A cysteine sits in an exposed loop at the heart of this site, the first of the pair that typically holds a metal ion in heavy-metal-associated domains. The target was one such protein from Gemmatimonadota, and the binder was an antibody Fv. All structures and outcomes here were computed, and none was tested at the bench.

Target: METARLKIGGMTCGHCVETVEKVLQNQGGVRNATVHLDSGAADVEYDAGSIAPEQLIAAVEAEGYTAAIGGNSAGGAR

Starting antibody: VH: EVQLLESGGGLVQPGGSLRLSCAASGFTFSDYVMSWVRQAPGKGLEWVSAIDPVFGPTYYADSVKGRFTISRDNSKNTLYLQMNSLRAEDTAVYYCAKVTLEDGGKLFWGQGTLVTVSS VL: DIVMTQSPDSLAVSLGERATINCKSSQSLYDSKRKGNWLAWYQQKPGQPPKLLIYWGSTRESGVPDRFSGSGSGTDFTLTISSLQAEDVAVYYCQQGYSTHTTFGQGTKVEIK

Numbering runs sequentially along each chain. The heavy chain initially covered the target from Lys7 to Cys13, along with Leu37 and Asp38, while the light chain met the helix beginning at Gly14. Each step was compared with the parent sequence, the best design up to that point.

The first step changed light lysine 33 to asparagine and light serine 99 to methionine. The lysine had formed a salt bridge with target Glu21, and the serine had grazed Cys13. Predicted affinity hardly moved, so the parent stayed. Asn33 hydrogen-bonded to Glu21 and Met99 rested on target His15, perhaps offsetting the lost bridge.

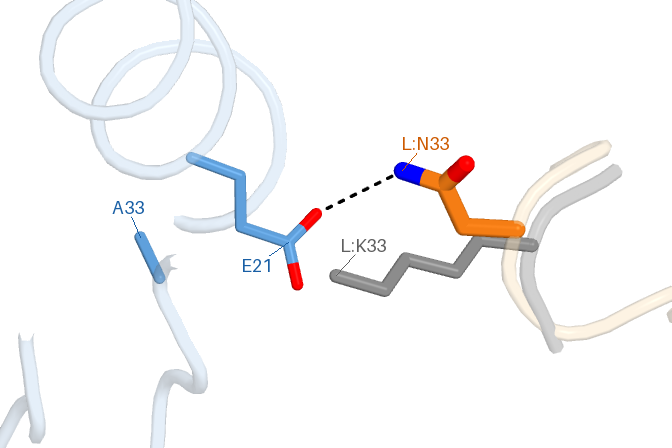
Light lysine 33 to asparagine near target Glu21 and Ala33, with the old side chain gray, the new one orange and target residues blue. Only one of the repeated predictions is pictured each time, with dashes for its possible hydrogen bonds; some don't hold up in repeat predictions, and the text doesn't count them.

Next came heavy aspartate 52 to glutamate. The aspartate had lain against target Gly9 and Gly10, hydrogen-bonding to the latter's backbone. The calculation strongly disfavored the mutation, and it was dropped. Glu52 kept the bond and reached Thr12, but heavy Val33 and Val54 lost contacts, suggesting that the longer side chain crowded a close fit.

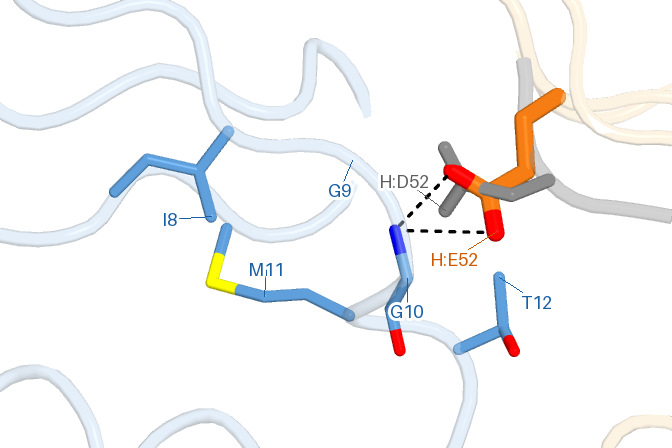
Heavy aspartate 52 to glutamate beside target Ile8 through Thr12.

Light glycine 97, whose backbone hydrogen-bonded to that of target Gly14, was then changed to leucine. This came out ahead in the prediction and became the parent. Leu97 preserved the bond and leaned on target Cys13. It may have filled spare room or restrained a flexible loop.

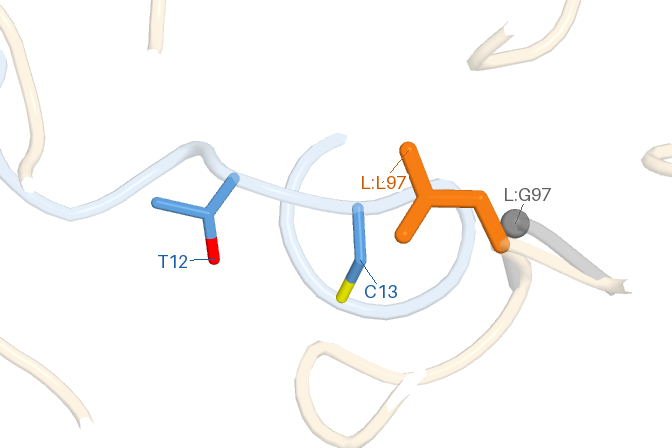
Light glycine 97 to leucine near target Thr12 and Cys13.

The following step paired heavy phenylalanine 55 to arginine with light tyrosine 98 to leucine. The phenylalanine had covered target Lys7, Thr66 and Ala67, while the tyrosine had held Gly14 and His15 and hydrogen-bonded to Glu18. Predicted affinity decreased sharply, and neither was kept. Arg55 found no stable partner, possibly repelled by Lys7, and Leu98 had no hydroxyl for Glu18. Either could have been responsible.

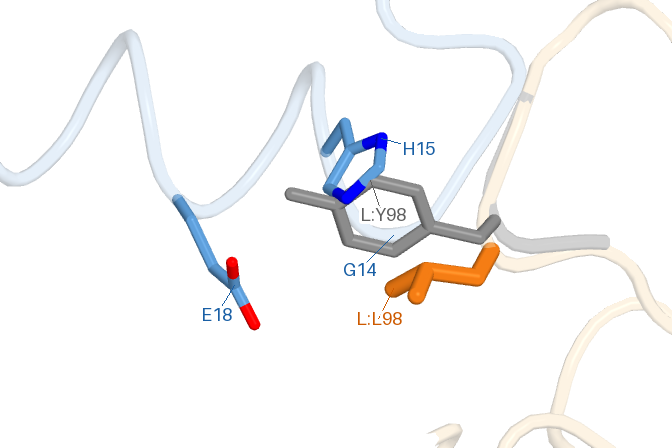
Light tyrosine 98 to leucine with target Gly14, His15 and Glu18.

Heavy aspartate 52 to glutamine was combined with heavy leucine 101 to glutamate. The aspartate had touched target Gly9, Gly10 and Thr12; the leucine had packed against Thr12 and Leu37, its backbone bonding to Asp38. The pair fell far behind in the prediction and was discarded. Gln52 lost the Gly10 hydrogen bond, and Glu101 made no lasting contact. A negative charge probably suited this partly nonpolar spot beside Asp38 poorly, though the two effects could not be separated.

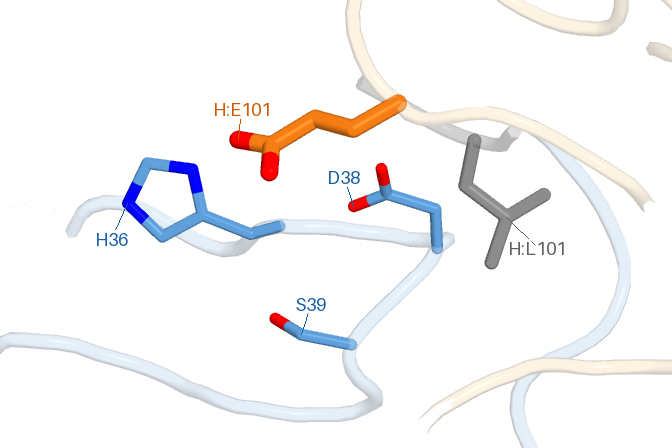
Heavy leucine 101 to glutamate near target His36, Asp38 and Ser39, with the old binder overlaid on the new pose.

Heavy tyrosine 32 to lysine replaced a ring that had rested on target Asp38. The calculation was essentially indifferent, and the parent remained. Lys32 formed no steady salt bridge, and the backbone bonds from heavy Leu101 and Glu102 to Asp38 disappeared. The contacts did not explain why this cost so little.

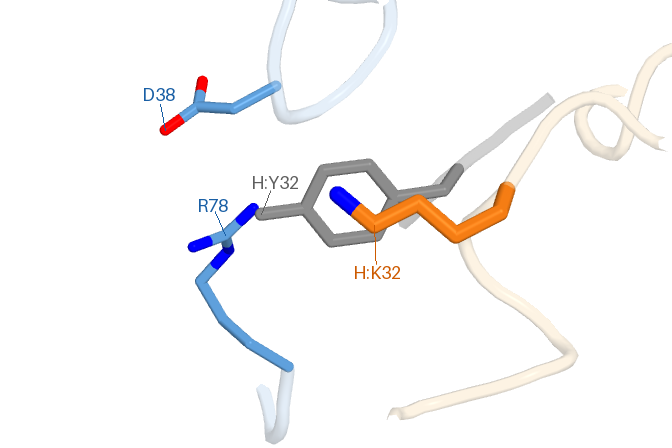
Heavy tyrosine 32 to lysine with target Asp38 and Arg78.

Heavy aspartate 31, which only brushed target Asp38 and Ser39, was mutated to asparagine. Predicted binding stayed level, so the mutation was not adopted. Asn31 settled against Ser39, but that contact and the removal of a charge near Asp38 apparently added little.

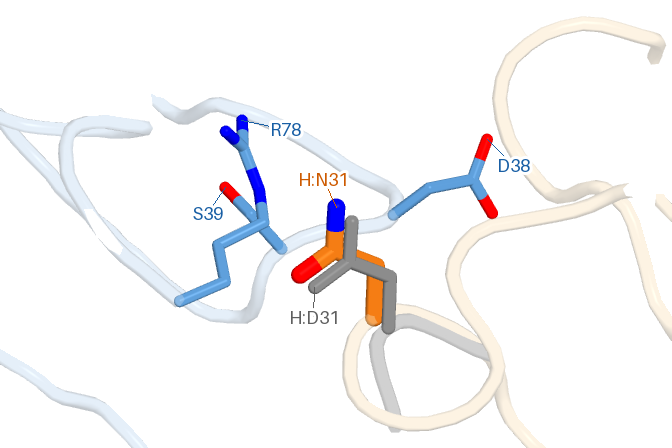
Heavy aspartate 31 to asparagine near target Asp38, Ser39 and Arg78.

Light threonine 100 to glutamine altered a residue that had hydrogen-bonded to target Thr12. The result was a computed tie, leaving the parent in place. Gln100 merely skimmed the cysteine loop, which suggested that the bond was dispensable.

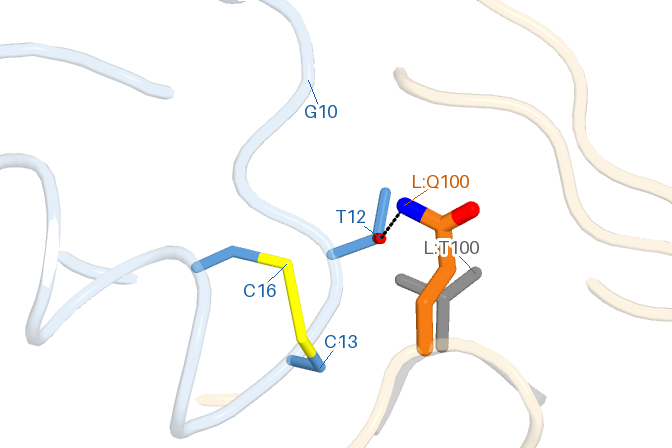
Light threonine 100 to glutamine with target Gly10, Thr12, Cys13 and Cys16.

Another step joined heavy tyrosine 32 to arginine with light tyrosine 98 to serine. The rings had lain on target Asp38 and on the start of the helix, respectively. The combination was computed to be highly unfavorable and was set aside. Arg32 gained a salt bridge to Asp38, but Ser98 retained only the backbone bond to His15. Both designs lacking Tyr98 had fared badly, hinting that its ring and hydroxyl mattered, although each carried a second mutation.

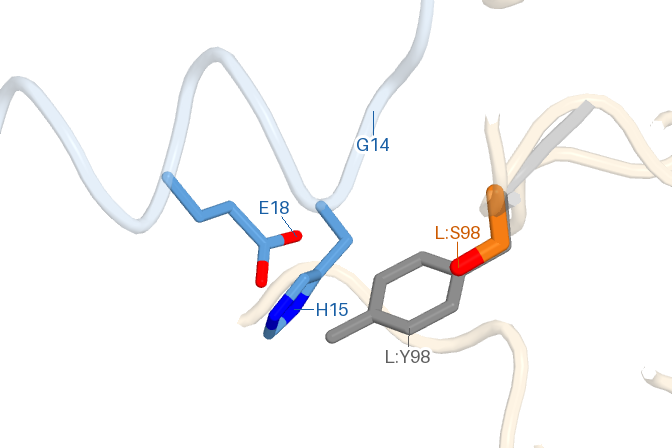
Light tyrosine 98 to serine beside target Gly14, His15 and Glu18.

Heavy leucine 101 to isoleucine reshaped the side chain lying against target Thr12 and Leu37. This was predicted to diminish binding and was not kept. Ile101 touched both residues, but its backbone bond to Asp38 vanished, as did neighboring contacts with that residue. Branching nearer the backbone may have strained the loop's fit.

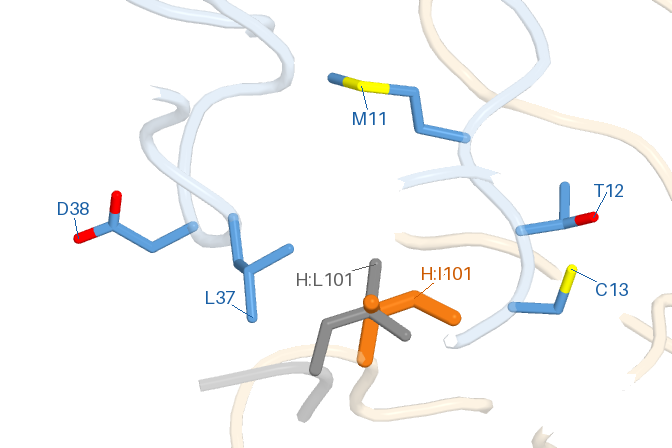
Heavy leucine 101 to isoleucine among target Met11, Thr12, Cys13, Leu37 and Asp38.

Heavy phenylalanine 55 to glutamine then accompanied heavy threonine 100 to asparagine. The ring had covered target Lys7, Thr66 and Ala67, whereas the threonine had scarcely reached Asp38. Predicted affinity decreased, and the parent stood. Neither new residue held a contact. Losing the ring's packing was a plausible cause, though it was not isolated.

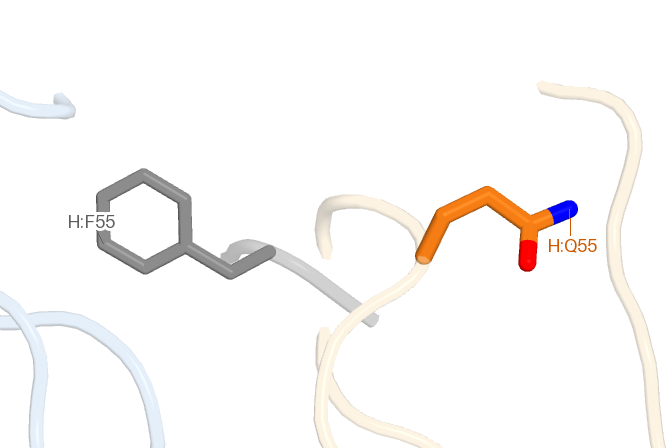
Heavy phenylalanine 55 to glutamine, with the old binder overlaid on the new pose and no target residue near enough to draw.

Heavy proline 57, by then only grazing target Gly9 and Gly10, was changed to leucine. The calculation favored this, and it entered the parent sequence. Leu57 and heavy Phe55 both packed against Gly9, while heavy Asp52 lost contacts, including its Gly10 hydrogen bond. Glycine leaves the backbone exposed, and covering it with nonpolar side chains apparently outweighed those losses.

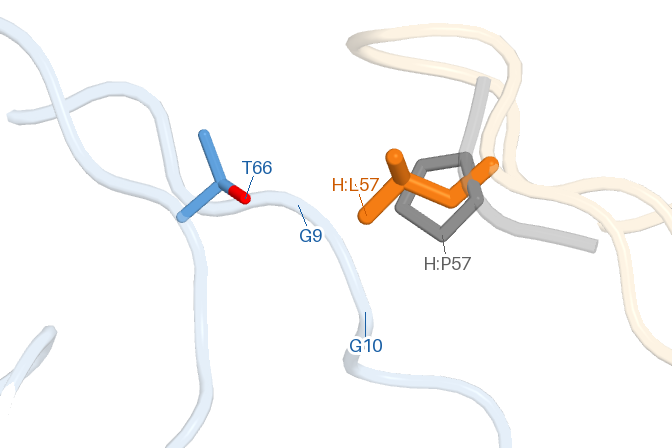
Heavy proline 57 to leucine with target Gly9, Gly10 and Thr66.

Heavy aspartate 31 to asparagine returned alongside light leucine 97 to serine. The aspartate had been at the fringe of target Asp38 and Ser39, and the leucine had touched Cys13 and bonded to Gly14. Together they were predicted to boost binding, and both were carried forward. Asn31 packed on Ser39 and formed a backbone hydrogen bond with it. Ser97 kept the Gly14 bond without packing on Cys13, so leucine's bulk was evidently not essential. Asn31 alone had been neutral in an earlier parent, leaving the credit unresolved.

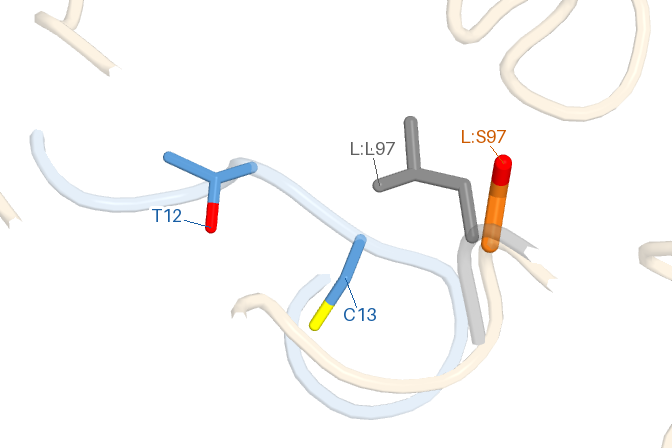
Light leucine 97 to serine near target Thr12 and Cys13.

Heavy phenylalanine 55 to isoleucine acted on a ring now spanning target Lys7, Gly9 and Thr66. It came out behind in the prediction and was dropped. Ile55 reached only Thr66, and heavy Leu57 slipped off Gly9. This patch seemed to need a broad, flat side chain, consistent with the arginine and glutamine designs.

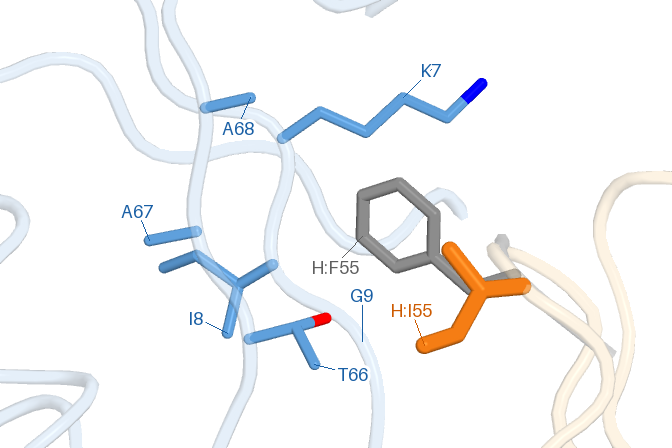
Heavy phenylalanine 55 to isoleucine with target Lys7 through Gly9 and Thr66 through Ala68.

Heavy proline 53 to histidine changed a residue in faint contact with target Asp38. Predicted affinity dropped steeply, and the parent was retained. His53 only brushed Asp38, Ser39 and Gly40, while heavy Asn31, Tyr32 and Leu101 lost contacts with that loop. Proline's compact, rigid ring had probably helped the surrounding residues sit properly.

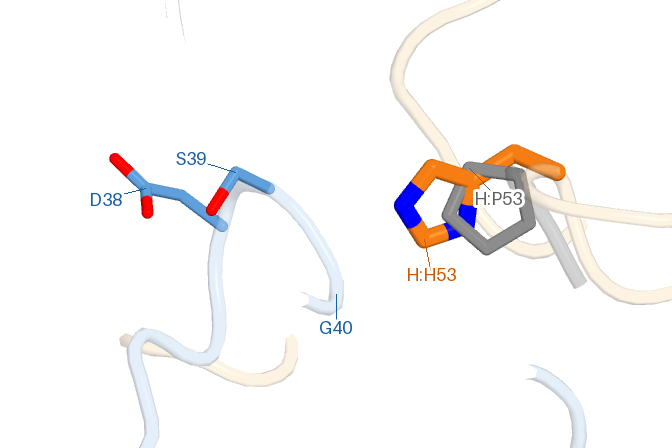
Heavy proline 53 to histidine beside target Asp38, Ser39 and Gly40.

The best design therefore carried heavy aspartate 31 to asparagine, heavy proline 57 to leucine and light glycine 97 to serine. It finished far ahead of the start in the prediction, with a confidently modelled interface.

Final antibody: VH: EVQLLESGGGLVQPGGSLRLSCAASGFTFSNYVMSWVRQAPGKGLEWVSAIDPVFGLTYYADSVKGRFTISRDNSKNTLYLQMNSLRAEDTAVYYCAKVTLEDGGKLFWGQGTLVTVSS VL: DIVMTQSPDSLAVSLGERATINCKSSQSLYDSKRKGNWLAWYQQKPGQPPKLLIYWGSTRESGVPDRFSGSGSGTDFTLTISSLQAEDVAVYYCQQSYSTHTTFGQGTKVEIK

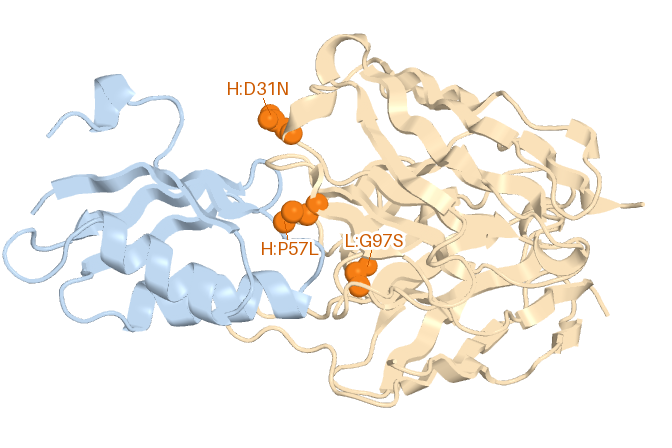
The final complex, with the target pale blue, the antibody pale orange and the changed side chains as orange spheres.

For this target, the predictions favored nonpolar cover over Lys7, Gly9 and Thr66, supplied by aromatic heavy Phe55 and by Leu57, and favored heavy leucine 101 against target Thr12 and Leu37. At the helix, the preferred design used light Ser97 and Tyr98 for backbone hydrogen bonds, with the tyrosine's hydroxyl reaching target Glu18. Light Lys33 and Arg34 paired with target Glu21, and neutral heavy Asn31 met target Ser39. Light positions 33, 99 and 100 and heavy position 32 appeared more forgiving. The calculations argued against larger side chains at heavy 52 and 53, isoleucine at heavy 55 or 101 and, less certainly, polar replacements at those two positions or loss of the light Tyr98 ring.